# Reshaping an antibody interface against a DUF4258 protein

The starting design is an antibody Fv set against a DUF4258 domain-containing protein from unclassified Bacteroidota. Every structure and outcome here comes from a structural model: plausible, but untested by experiment.

Target sequence: MSATYSIESIETTIKSGEIINEYPNDKPYPSFLILGLVDKKPIHVVTAYYRKTCIVITAYWPDETQWENDFKTKN

Starting design: VH: QVQLQETGGGLVQPGGSMKISCVTSGFTFSSYNMSWVRQSPGKGLEWVAEIDDEYKDYTTYYAPSVKGRFTVSRDDSQNMVYLQMNNLRAEDTGIYYCAQTDEGRNTIDYWGQGTTVTVSS VL: DIVLTQTPLTLPVSPGQRATISCRASQSLEFLRINVLNWYQQKPGQPPKLLVHAASKLESGVPARFSGSGSGTDFTLTIHPVEPEDFATYYCQQFLDEALTFGGGTKLEIK

Here is the predicted structure of the unmutated complex.
């Protein structure tokens, strides 16, 4: 089943993960979609930041039916 | 296309007050942060103040050198940004630029021509 | 506040030559793999004009003879070849911190 992600896993993904989408026109803040791994499973973290303030918007396990095998490109 | 026009500069005595204005056109004003940046021969370019767009509830930010003396505000219905300057000092003398800030790119994209504020007895 | 130190203060060059302008930050400007450092050009009697953002990304309409490079604390603006219209003052600027700061400027002069 799905692995549970931790605050540490989210922070590691933000720090070291791959930015796969950028949403510069998002409000209230511009945002990014970042791909990381938790126990070999892909995780998506949507984050915003503004003047060194990082805001986690959401984190989720990407749906295999909606993403290519690399979890970087949406079907 | 994008246009920024500062007005209201002039001569003011130390300790005095002045309000400068910037009228904008050619972009969706309510979607952008706006900044004031000043320039003097002795200090070069110095960021002064910024006001966020409506989506960030018009939050304001100030350089330490002006905090408590300057108030930035905006009127989105008129595409205007303002800087109220109180208790002015000689070191506040300079050219004041109104500028459009793009937070998505972390840039100050478009600048007006500036208005000159001179604080002198 | 983040201090930006530009060198040289004045840079004499002849048209056709290479100009190299340095900006050093008092702390790293890298945040989440983005170097939040911009370059501006200012000609006398004009406001600054944005040339480069994110250390190396040229703005639309900026000639390819301009390039930005560097990371962390050390950044460079290079102009090659220098054209007559490039004689101006250049500023680096950081957008990482809440209080935005500029370098002191580098005046590019005809040699």
């Amino acid at each position: 089943m799905s692995a549970t992600y931790s605050i540490e896993s989210i922070e590691t993904t933000i720090k070291s993960g791959e930015i796969i989408n950028e949403y510069p026109n998002d409000k209230p803040y511009p945002s990014f979609l970042i791909l990381g791994l938790v126990d070999k499973k892909p995780i998506h973290v949507v984050t915003a930041y503004y003047r060194k303030t990082c805001i986690v918007i959401t984190a989720y396990w990407p749906d295999e039916t909606q993403w290519e095998n690399d979890f970087k490109t949406k079907n | 296309q994008v246009q920024l026009q500062e007005t209201g500069g002039g001569l003011v005595q130390p300790g005095g007050s002045m309000k400068i204005s910037c009228v904008t056109s050619g972009f969706t004003f309510s979607s952008y942060n706006m900044s004031w940046v000043r320039q003097s021969p002795g200090k070069g370019l110095e960021w002064v103040a910024e006001i966020d767009d409506e989506y960030k509830d018009y939050t304001t930010y100030y350089a330490p050198s002006v905090k408590g003396r300057f108030t930035v505000s905006r009127d989105d219905s008129q595409n205007m940004v303002y800087l109220q300057m109180n208790n002015l000092r000689a070191e506040d003398t300079g050219i004041y630029y109104c500028a459009q800030t793009d937070e998505g790119r972390n840039t100050i994209d478009y600048w007006g021509q500036g208005t000159t504020v001179t604080v002198s007895s | 506040d983040i201090v930006l130190t530009q060198t040289p203060l004045t840079l004499p060059v002849s048209p056709g030559q290479r100009a190299t302008i340095s900006c050093r930050a008092s702390q790293s400007l890298e945040f989440l793999r983005i170097n939040v450092l911009n370059w501006y050009q200012q000609k006398p009697g004009q406001p600054p004009k944005l040339l480069v953002h994110a250390a190396s990304k040229l703005e639309s309409g900026v000639p390819a003879r301009f390039s930005g490079s560097g990371s962390g604390t050390d950044f460079t603006l290079t102009i090659h070849p220098v054209e007559p219209e490039d004689f101006a003052t250049y500023y680096c600027q950081q957008f990482l911190d809440e209080a935005l700061t500029f370098g002191g400027g580098t005046k590019l002069e005809i040699k």

Numbering runs sequentially along each chain, rather than following an antibody scheme.

The heavy chain grips the target's Lys27–Pro30 loop and its Tyr50–Arg51 segment. Heavy-chain Glu50 and Asp53 form salt bridges with target Arg51 and Lys27, respectively, while heavy-chain Asn33 and Asp52 hydrogen-bond to target Tyr50. Alongside, light-chain CDR-L1 covers target Ile14, Phe32 and Tyr49, and CDR-L3 meets Arg51. Each design is compared with the parent, the best design up to that point.

## Design 1

Heavy-chain Glu50→Gly, with light-chain Leu32→Val and Leu96→Arg, lowers predicted affinity. The model cannot place this design confidently, so we must reason from the parent. Glycine in CDR-H2 gives up the salt bridge to target Arg51, and valine has less reach toward target Ile14. The new CDR-L3 arginine may also be repelled by target Arg51 and Lys52.

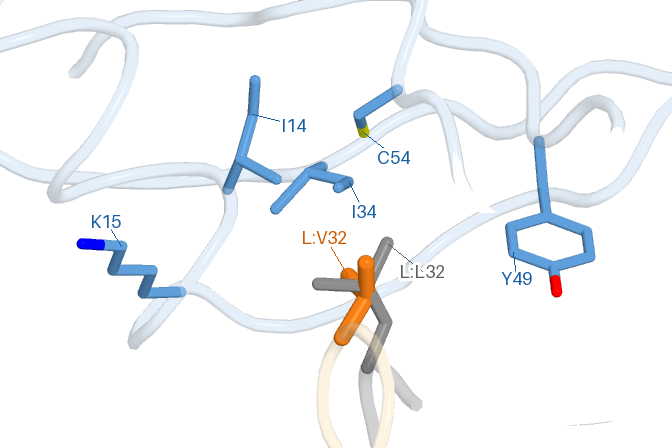
Light-chain Leu32→Val near target Ile14, Lys15 and Tyr49, with the old side chain gray, the new one orange and target residues blue. Dashes in these pictures mark polar contacts in a single prediction; the text goes by what most predictions agree on, which may be fewer bonds.

## Design 2

Combining heavy-chain Tyr55→Glu and Lys56→Val with light-chain Arg33→Tyr and Glu98→Trp is predicted to be deleterious. No reliable pose emerges. In the parent, the CDR-H2 tyrosine lies against target Lys27 and Pro28, the lysine hydrogen-bonds to the Pro28 backbone, and the CDR-L1 arginine to the Lys15 and Gly17 backbone. Disturbing both patches together may be too much.

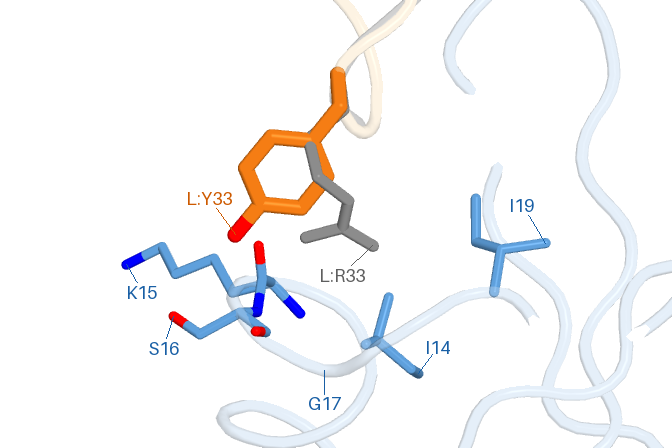
Light-chain Arg33→Tyr, overlaid on the parent's pose, beside target Ile14–Gly17 and Ile19.

## Design 3

Light-chain Leu32→Arg, Arg33→Val and Leu96→Ile give a poorer predicted binder. Its placement is uncertain, but the chemistry suggests a mismatch in CDR-L1: a charge arrives where leucine meets target Ile14, and valine's side chain cannot donate hydrogen bonds to the target backbone.

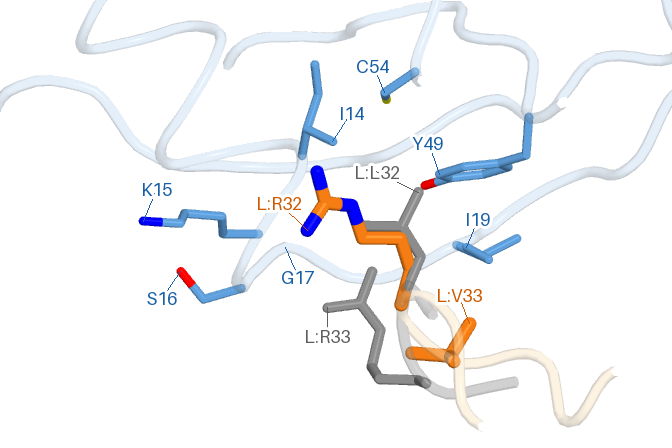
Light-chain Leu32→Arg and Arg33→Val near target Ile14–Gly17 and Ile19.

## Design 4

With heavy-chain Asn33→Ile and light-chain Arg33→Asp and Asp97→Glu, predicted binding is weaker. The pose is unresolved. Isoleucine cannot keep the CDR-H1 hydrogen bond to target Tyr50, and aspartate is a poor partner for the backbone carbonyls that arginine presumably engages. Light-chain Asp97 only grazes target Arg51, so its replacement is harder to interpret.

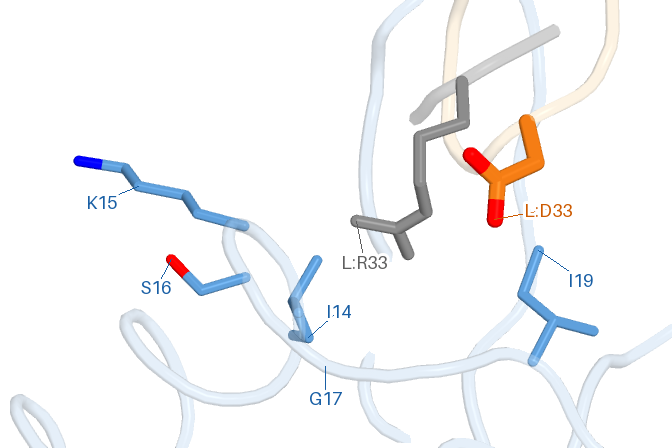
Light-chain Arg33→Asp beside target Lys15, Ser16 and Gly17.

## Design 5

Light-chain Phe31→Leu, Arg33→Tyr and Ile34→Val are together predicted to diminish binding. The model settles on no dependable arrangement. Leucine and valine trim the CDR-L1 side chains facing target Tyr49 and Phe32, while the rigid tyrosine may struggle to reproduce arginine's backbone hydrogen bonds.

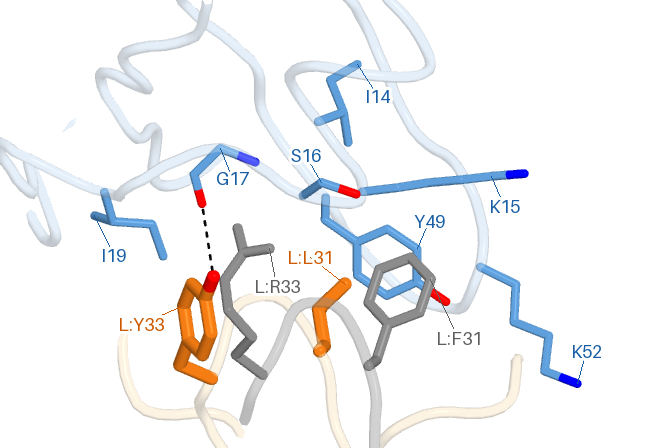
Light-chain Arg33→Tyr and Phe31→Leu with target Ile14–Gly17, Tyr49 and Lys52.

## Design 6

Heavy-chain Ser31→Gln, Glu103→Tyr and Gly104→Gln, plus light-chain Phe31→Trp, are predicted to be neutral, and the parent stays.

In CDR-H3, Tyr103 keeps the packing on target Tyr50 and trades Pro30 for packing and hydrogen bonding with Arg51. Its neighbor Gln104 rests on target Pro24 and Pro30, which glycine hardly reaches. The light-chain tryptophan spreads from target Tyr49 to Phe32 and Ala48, but heavy-chain position 31 loses its backbone hydrogen bond to target Lys27. Gains and losses may cancel.

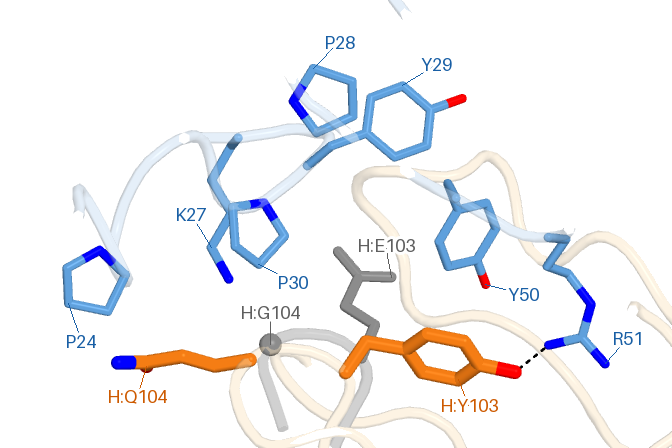
Heavy-chain Glu103→Tyr and Gly104→Gln among target Pro24, Pro30, Tyr50 and Arg51.

## Design 7

Predicted affinity is lower for heavy-chain Glu50→Gln and Asp52→Gly with light-chain Arg33→Ser. There is no trustworthy pose to inspect. Glutamine keeps glutamate's size but not the charge that pairs with target Arg51, and glycine removes a hydrogen-bond partner of target Tyr50. Serine is probably too short for the target backbone around Gly17.

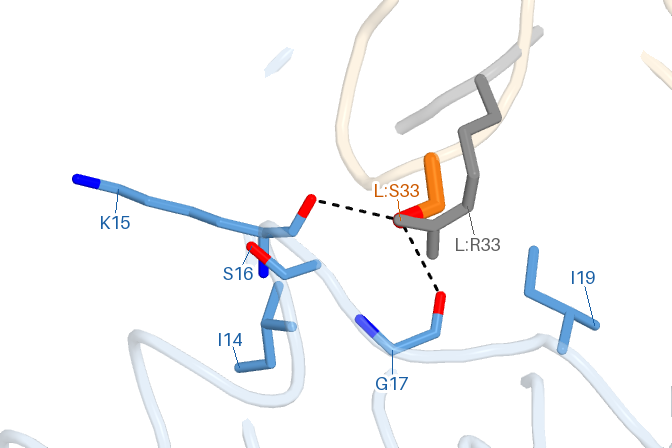
Light-chain Arg33→Ser beside target Ile14–Gly17.

## Design 8

Light-chain Leu32→Arg, Leu96→Met and Asp97→Ser weaken predicted binding. The binding mode is again uncertain. The original CDR-L3 residues only brush the target, so arginine facing hydrophobic target Ile14 is the more obvious suspect, though losing an acid near target Arg51 could contribute.

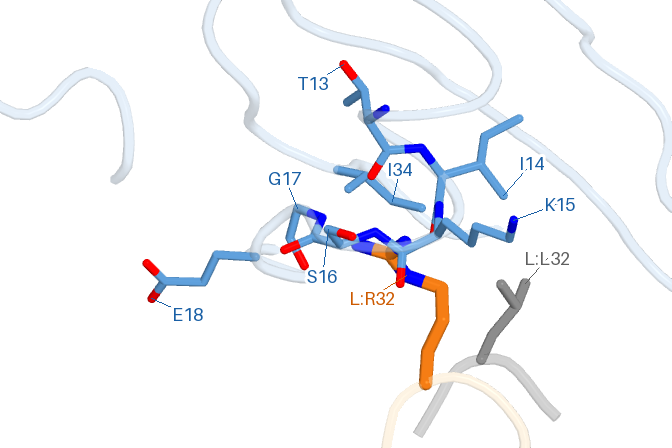
Light-chain Leu32→Arg, superposed on the parent's pose, near target Thr13–Glu18 and Ile34.

## Design 9

Heavy-chain Glu103→Tyr with light-chain Leu96→Phe and Glu98→Val is predicted to boost binding, and this design becomes the parent.

Heavy-chain Tyr103 again gives up target Pro30, packs against Tyr50 and hydrogen-bonds to Arg51; a ring bearing a hydroxyl suits that aromatic and polar pair. Light-chain Val98 retains the backbone hydrogen bond and packing with target Arg51 and adds packing on Lys52, so an acid appears unnecessary there. Light-chain Phe96 only skims target Tyr49 and Lys52. The tyrosine also appears in the neutral design 6, so the gain belongs to the combination.

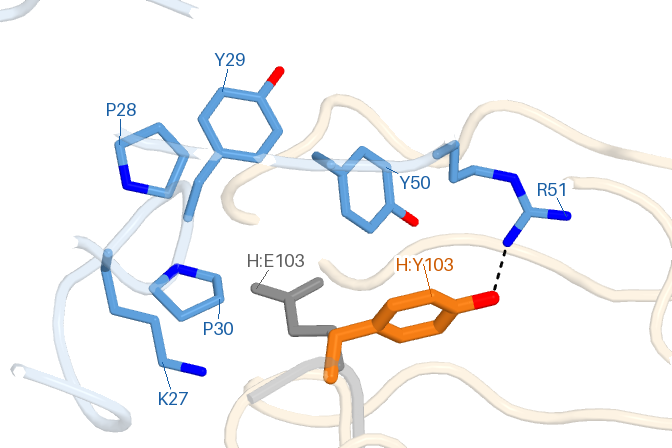
Heavy-chain Glu103→Tyr with target Pro30, Tyr50 and Arg51.

## Design 10

Heavy-chain Tyr55→Arg and Lys56→Asn with light-chain Leu32→Ala make a much poorer predicted binder. The model finds no convincing orientation. In the current parent, light-chain Leu32 nestles among target Ile14, Ile19, Phe32 and Ile34, a space alanine would probably leave unfilled. Heavy-chain Lys56 lies along target Pro28, Tyr29 and Tyr50; asparagine shortens that contact, while the new arginine brings positive charge near target Lys27.

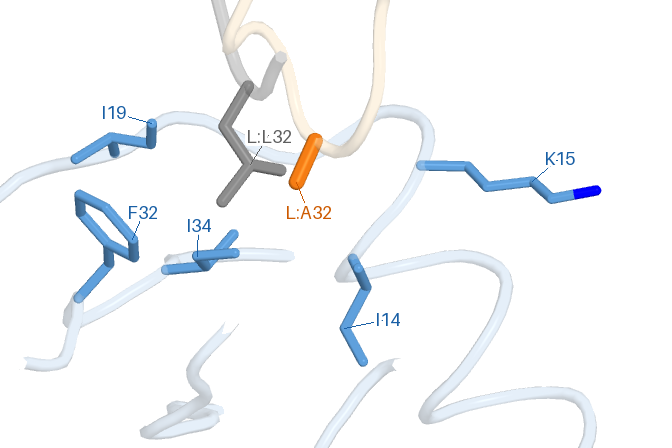
Light-chain Leu32→Ala amid target Ile14, Ile19, Phe32 and Ile34.

## Design 11

Predicted affinity falls sharply with heavy-chain Lys56→Phe and Gly104→Phe and light-chain Phe31→Tyr. Without a credible pose, the cause stays open. Lysine's flexible chain gives way to a rigid ring by target Pro28 and Tyr29, another ring enters near Pro24 and Pro30, and a hydroxyl is added by Tyr49. These may not all fit together.

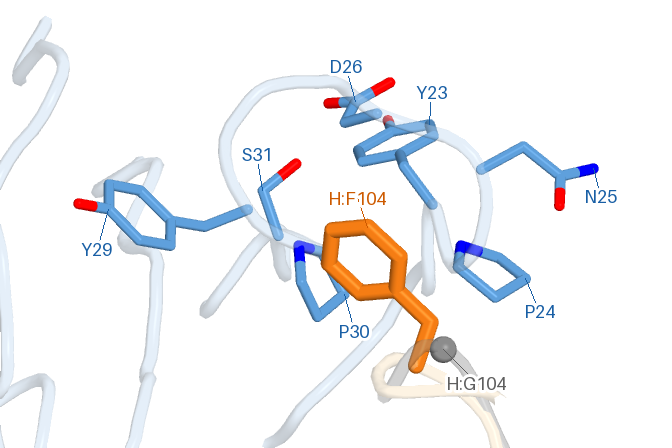
Heavy-chain Gly104→Phe, mapped onto the parent's pose, near target Pro24, Tyr29 and Pro30.

## Design 12

Heavy-chain Lys56→Arg with light-chain Phe31→Asn, Leu32→Arg and Phe96→Gln is predicted to be strongly deleterious. The complex cannot be modelled with confidence. The heavy-chain replacement preserves charge, but the light chain turns polar where it faces target Tyr49 and the hydrophobic patch around Phe32, which plausibly costs packing.

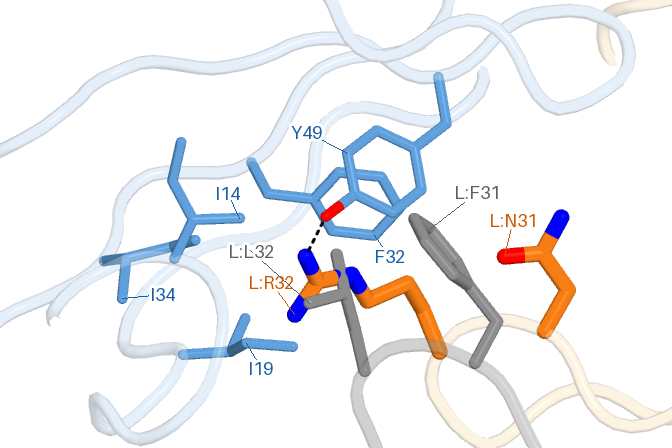
Light-chain Leu32→Arg and Phe31→Asn facing target Ile14, Ile19, Phe32, Ile34 and Tyr49.

## Design 13

For heavy-chain Lys56→Val and Tyr103→Gln with light-chain Ile34→Leu, predicted binding is weaker. The docking is unreliable. Glutamine can hydrogen-bond but offers no ring to target Tyr50, and valine lacks lysine's reach. Light-chain Ile34 makes only glancing contact with target Glu22 and Phe32, so the heavy-chain replacements seem likelier causes.

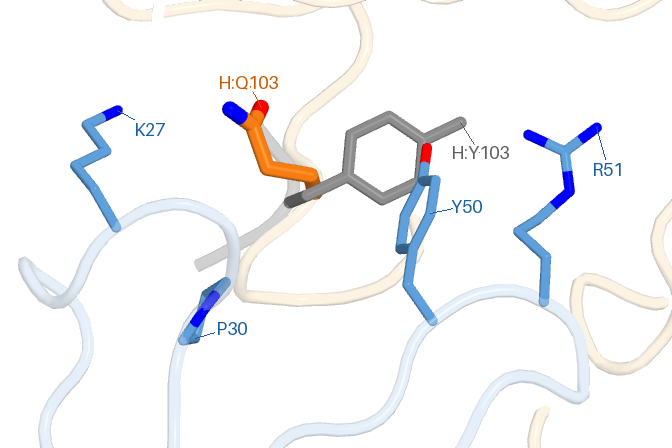
Heavy-chain Tyr103→Gln near target Pro30, Tyr50 and Arg51.

## Design 14

Heavy-chain Ser31→Asp and Tyr55→Phe with light-chain Leu32→Arg and Phe96→Ala are predicted to diminish binding.

This time there is a pose to read. Heavy-chain Asp31 keeps the backbone hydrogen bond to target Lys27, and heavy-chain Phe55 still packs on Lys27 and Pro28. Light-chain Arg32, however, lies on target Phe32 and Tyr49, abandoning Ile14, Ile19 and Ile34, and light-chain Ala96 loses a faint contact with Tyr49. The lost hydrophobic packing is a reasonable explanation, consistent with every earlier design replacing this leucine.

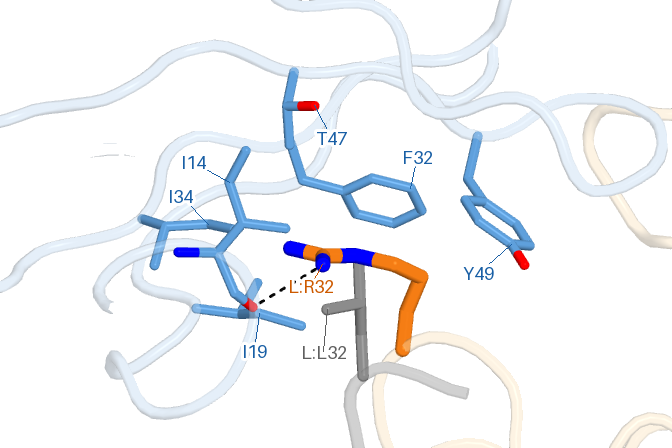
Light-chain Leu32→Arg with target Ile14, Ile19, Phe32, Ile34 and Tyr49.

## Design 15

Heavy-chain Gly104→Ala with light-chain Phe31→Val and Phe95→Met yields a better predicted binder, which takes over as parent.

The alanine's methyl group packs on target Pro24, the valine maintains contact with Tyr49, and light-chain position 95 makes no persistent contact before or after. Other residues shift too. Light-chain Phe96 gains a backbone hydrogen bond to target Tyr49, light-chain Ile34 settles on target Phe32, and light-chain Leu32 trades target Ile14 for Thr47. Heavy-chain Asp53 loses its salt bridge to target Lys27. The benefit may come from this reseating as much as from any one side chain.

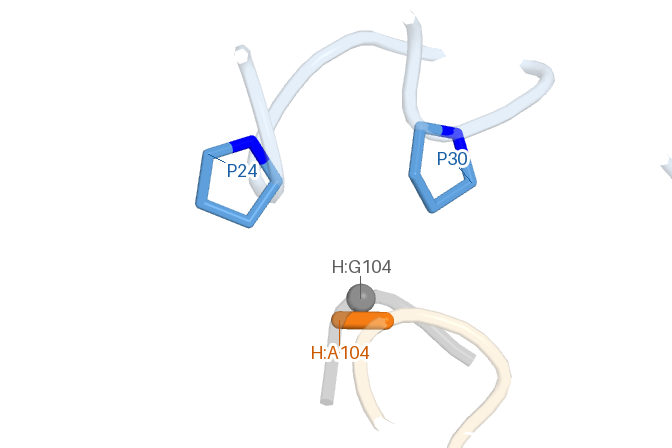
Heavy-chain Gly104→Ala beside target Pro24 and Pro30.

## Design 16

Heavy-chain Tyr103→Glu with light-chain Val31→Phe and Phe96→Leu gives far lower predicted affinity. All three restore starting residues, yet no well-defined pose results. Glutamate removes the ring from target Tyr50 and Arg51. The light-chain reversions may unsettle the parent's fit, in which Phe96 packs on target Tyr49 and Lys52 and hydrogen-bonds to both through its backbone.

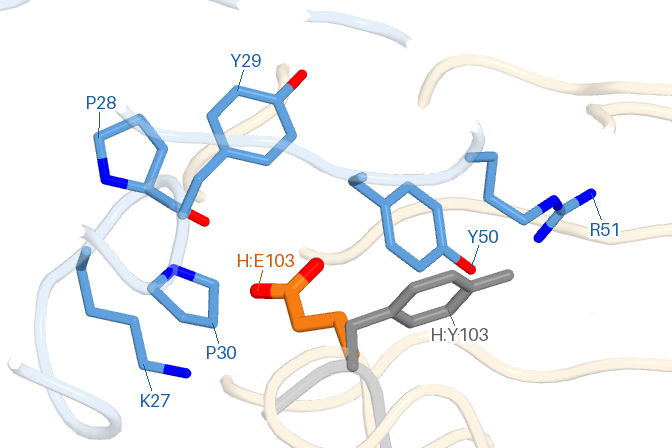
Heavy-chain Tyr103→Glu near target Pro30, Tyr50 and Arg51.

## Design 17

Heavy-chain Ala104→Phe with light-chain Val31→Gly, Arg33→Gln and Phe96→Val is predicted to be beneficial, and becomes the new parent.

Heavy-chain Phe104 extends from target Pro24 to Glu22, Pro30 and Phe32, a largely nonpolar surface suited to a ring. The same residue appears in design 11, so that loss probably reflects its surroundings. Light-chain Gln33 hydrogen-bonds to the target backbone at Ile14 and Gly17 and packs on Lys15 and Ile19, though arginine's bond to Lys15 and contact with Ser16 go. A long, flexible donor apparently suffices without charge.

Light-chain Val96 preserves the backbone hydrogen bonds, while Gly31 nearly lets go of target Tyr49. Some packing also disappears: heavy-chain Asp52 on target Tyr50, heavy-chain Tyr103 on Arg51, light-chain Ile34 on Phe32 and light-chain position 96 on Lys52. The new ring may outweigh these losses, but it is not tested alone.

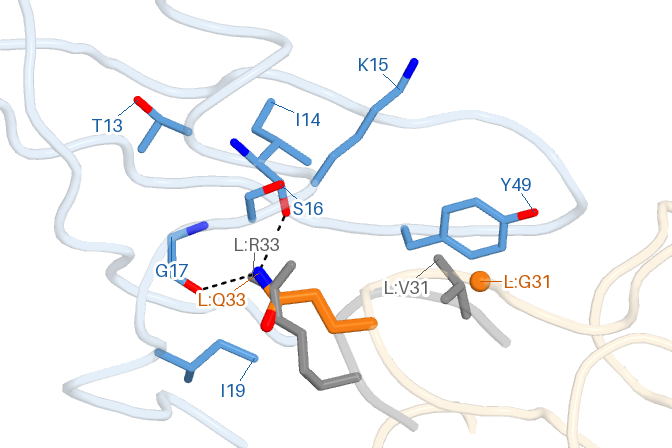
Light-chain Arg33→Gln and Val31→Gly with target Ile14–Gly17, Ile19 and Tyr49.

## Design 18

With heavy-chain Glu50→Tyr, Lys56→Leu and Tyr103→Trp and light-chain Val98→Pro, predicted binding is much weaker. No pose is secure, but three replacements threaten the hold on target Arg51: tyrosine removes the salt bridge, tryptophan lacks the hydroxyl, and proline has no backbone NH to donate. Leucine also alters the packing along target Pro28, Tyr29 and Tyr50.

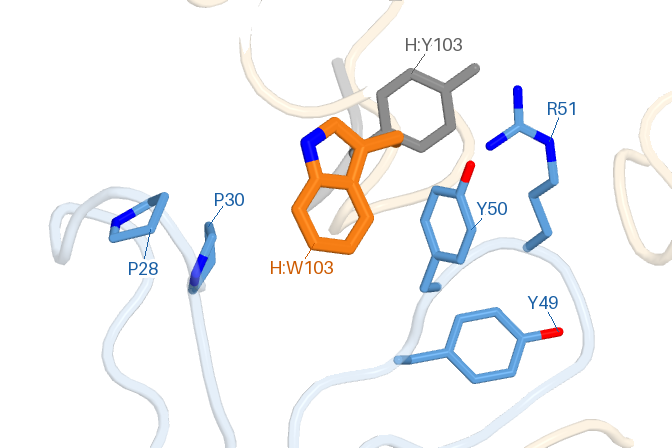
Heavy-chain Tyr103→Trp near target Pro30, Tyr50 and Arg51.

## What this target wants

Design 17 is the best overall, with far stronger predicted binding than the start and a moderately confident modelled interface. It carries heavy-chain Tyr103 and Phe104 and light-chain Gly31, Gln33, Met95, Val96 and Val98.

Final design: VH: QVQLQETGGGLVQPGGSMKISCVTSGFTFSSYNMSWVRQSPGKGLEWVAEIDDEYKDYTTYYAPSVKGRFTVSRDDSQNMVYLQMNNLRAEDTGIYYCAQTDYFRNTIDYWGQGTTVTVSS VL: DIVLTQTPLTLPVSPGQRATISCRASQSLEGLQINVLNWYQQKPGQPPKLLVHAASKLESGVPARFSGSGSGTDFTLTIHPVEPEDFATYYCQQMVDVALTFGGGTKLEIK

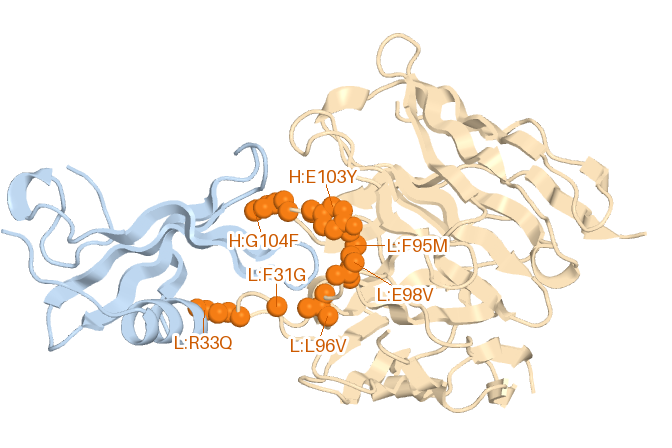
The final complex, with the target pale blue, the binder pale orange and side chains that differ from the start as orange spheres.

Because replacements always come in groups, each positional preference is an inference. The predictions favor enclosing target Tyr50 and Arg51 with an acid at heavy-chain 50, hydrogen-bonding Asn33 and Asp52, and tyrosines at heavy-chain 61 and 103. Along the target's proline-rich loop, they favor a ring at heavy-chain 55, lysine at 56 and, in the final setting, phenylalanine at 104.

On the light chain, they favor leucine at 32 against target Phe32 and Thr47, and a long hydrogen-bond donor at 33 for the backbone around target Gly17. Position 31 can be small. Valines at light-chain 96 and 98 accommodate backbone hydrogen bonds along target Tyr49–Lys52, with light-chain Asp97 forming a salt bridge to Lys52.

The predictions argue against charging or shrinking light-chain Leu32, putting short or aromatic residues at light-chain 33, removing the charge of heavy-chain Glu50, or replacing heavy-chain Lys56 or Tyr103.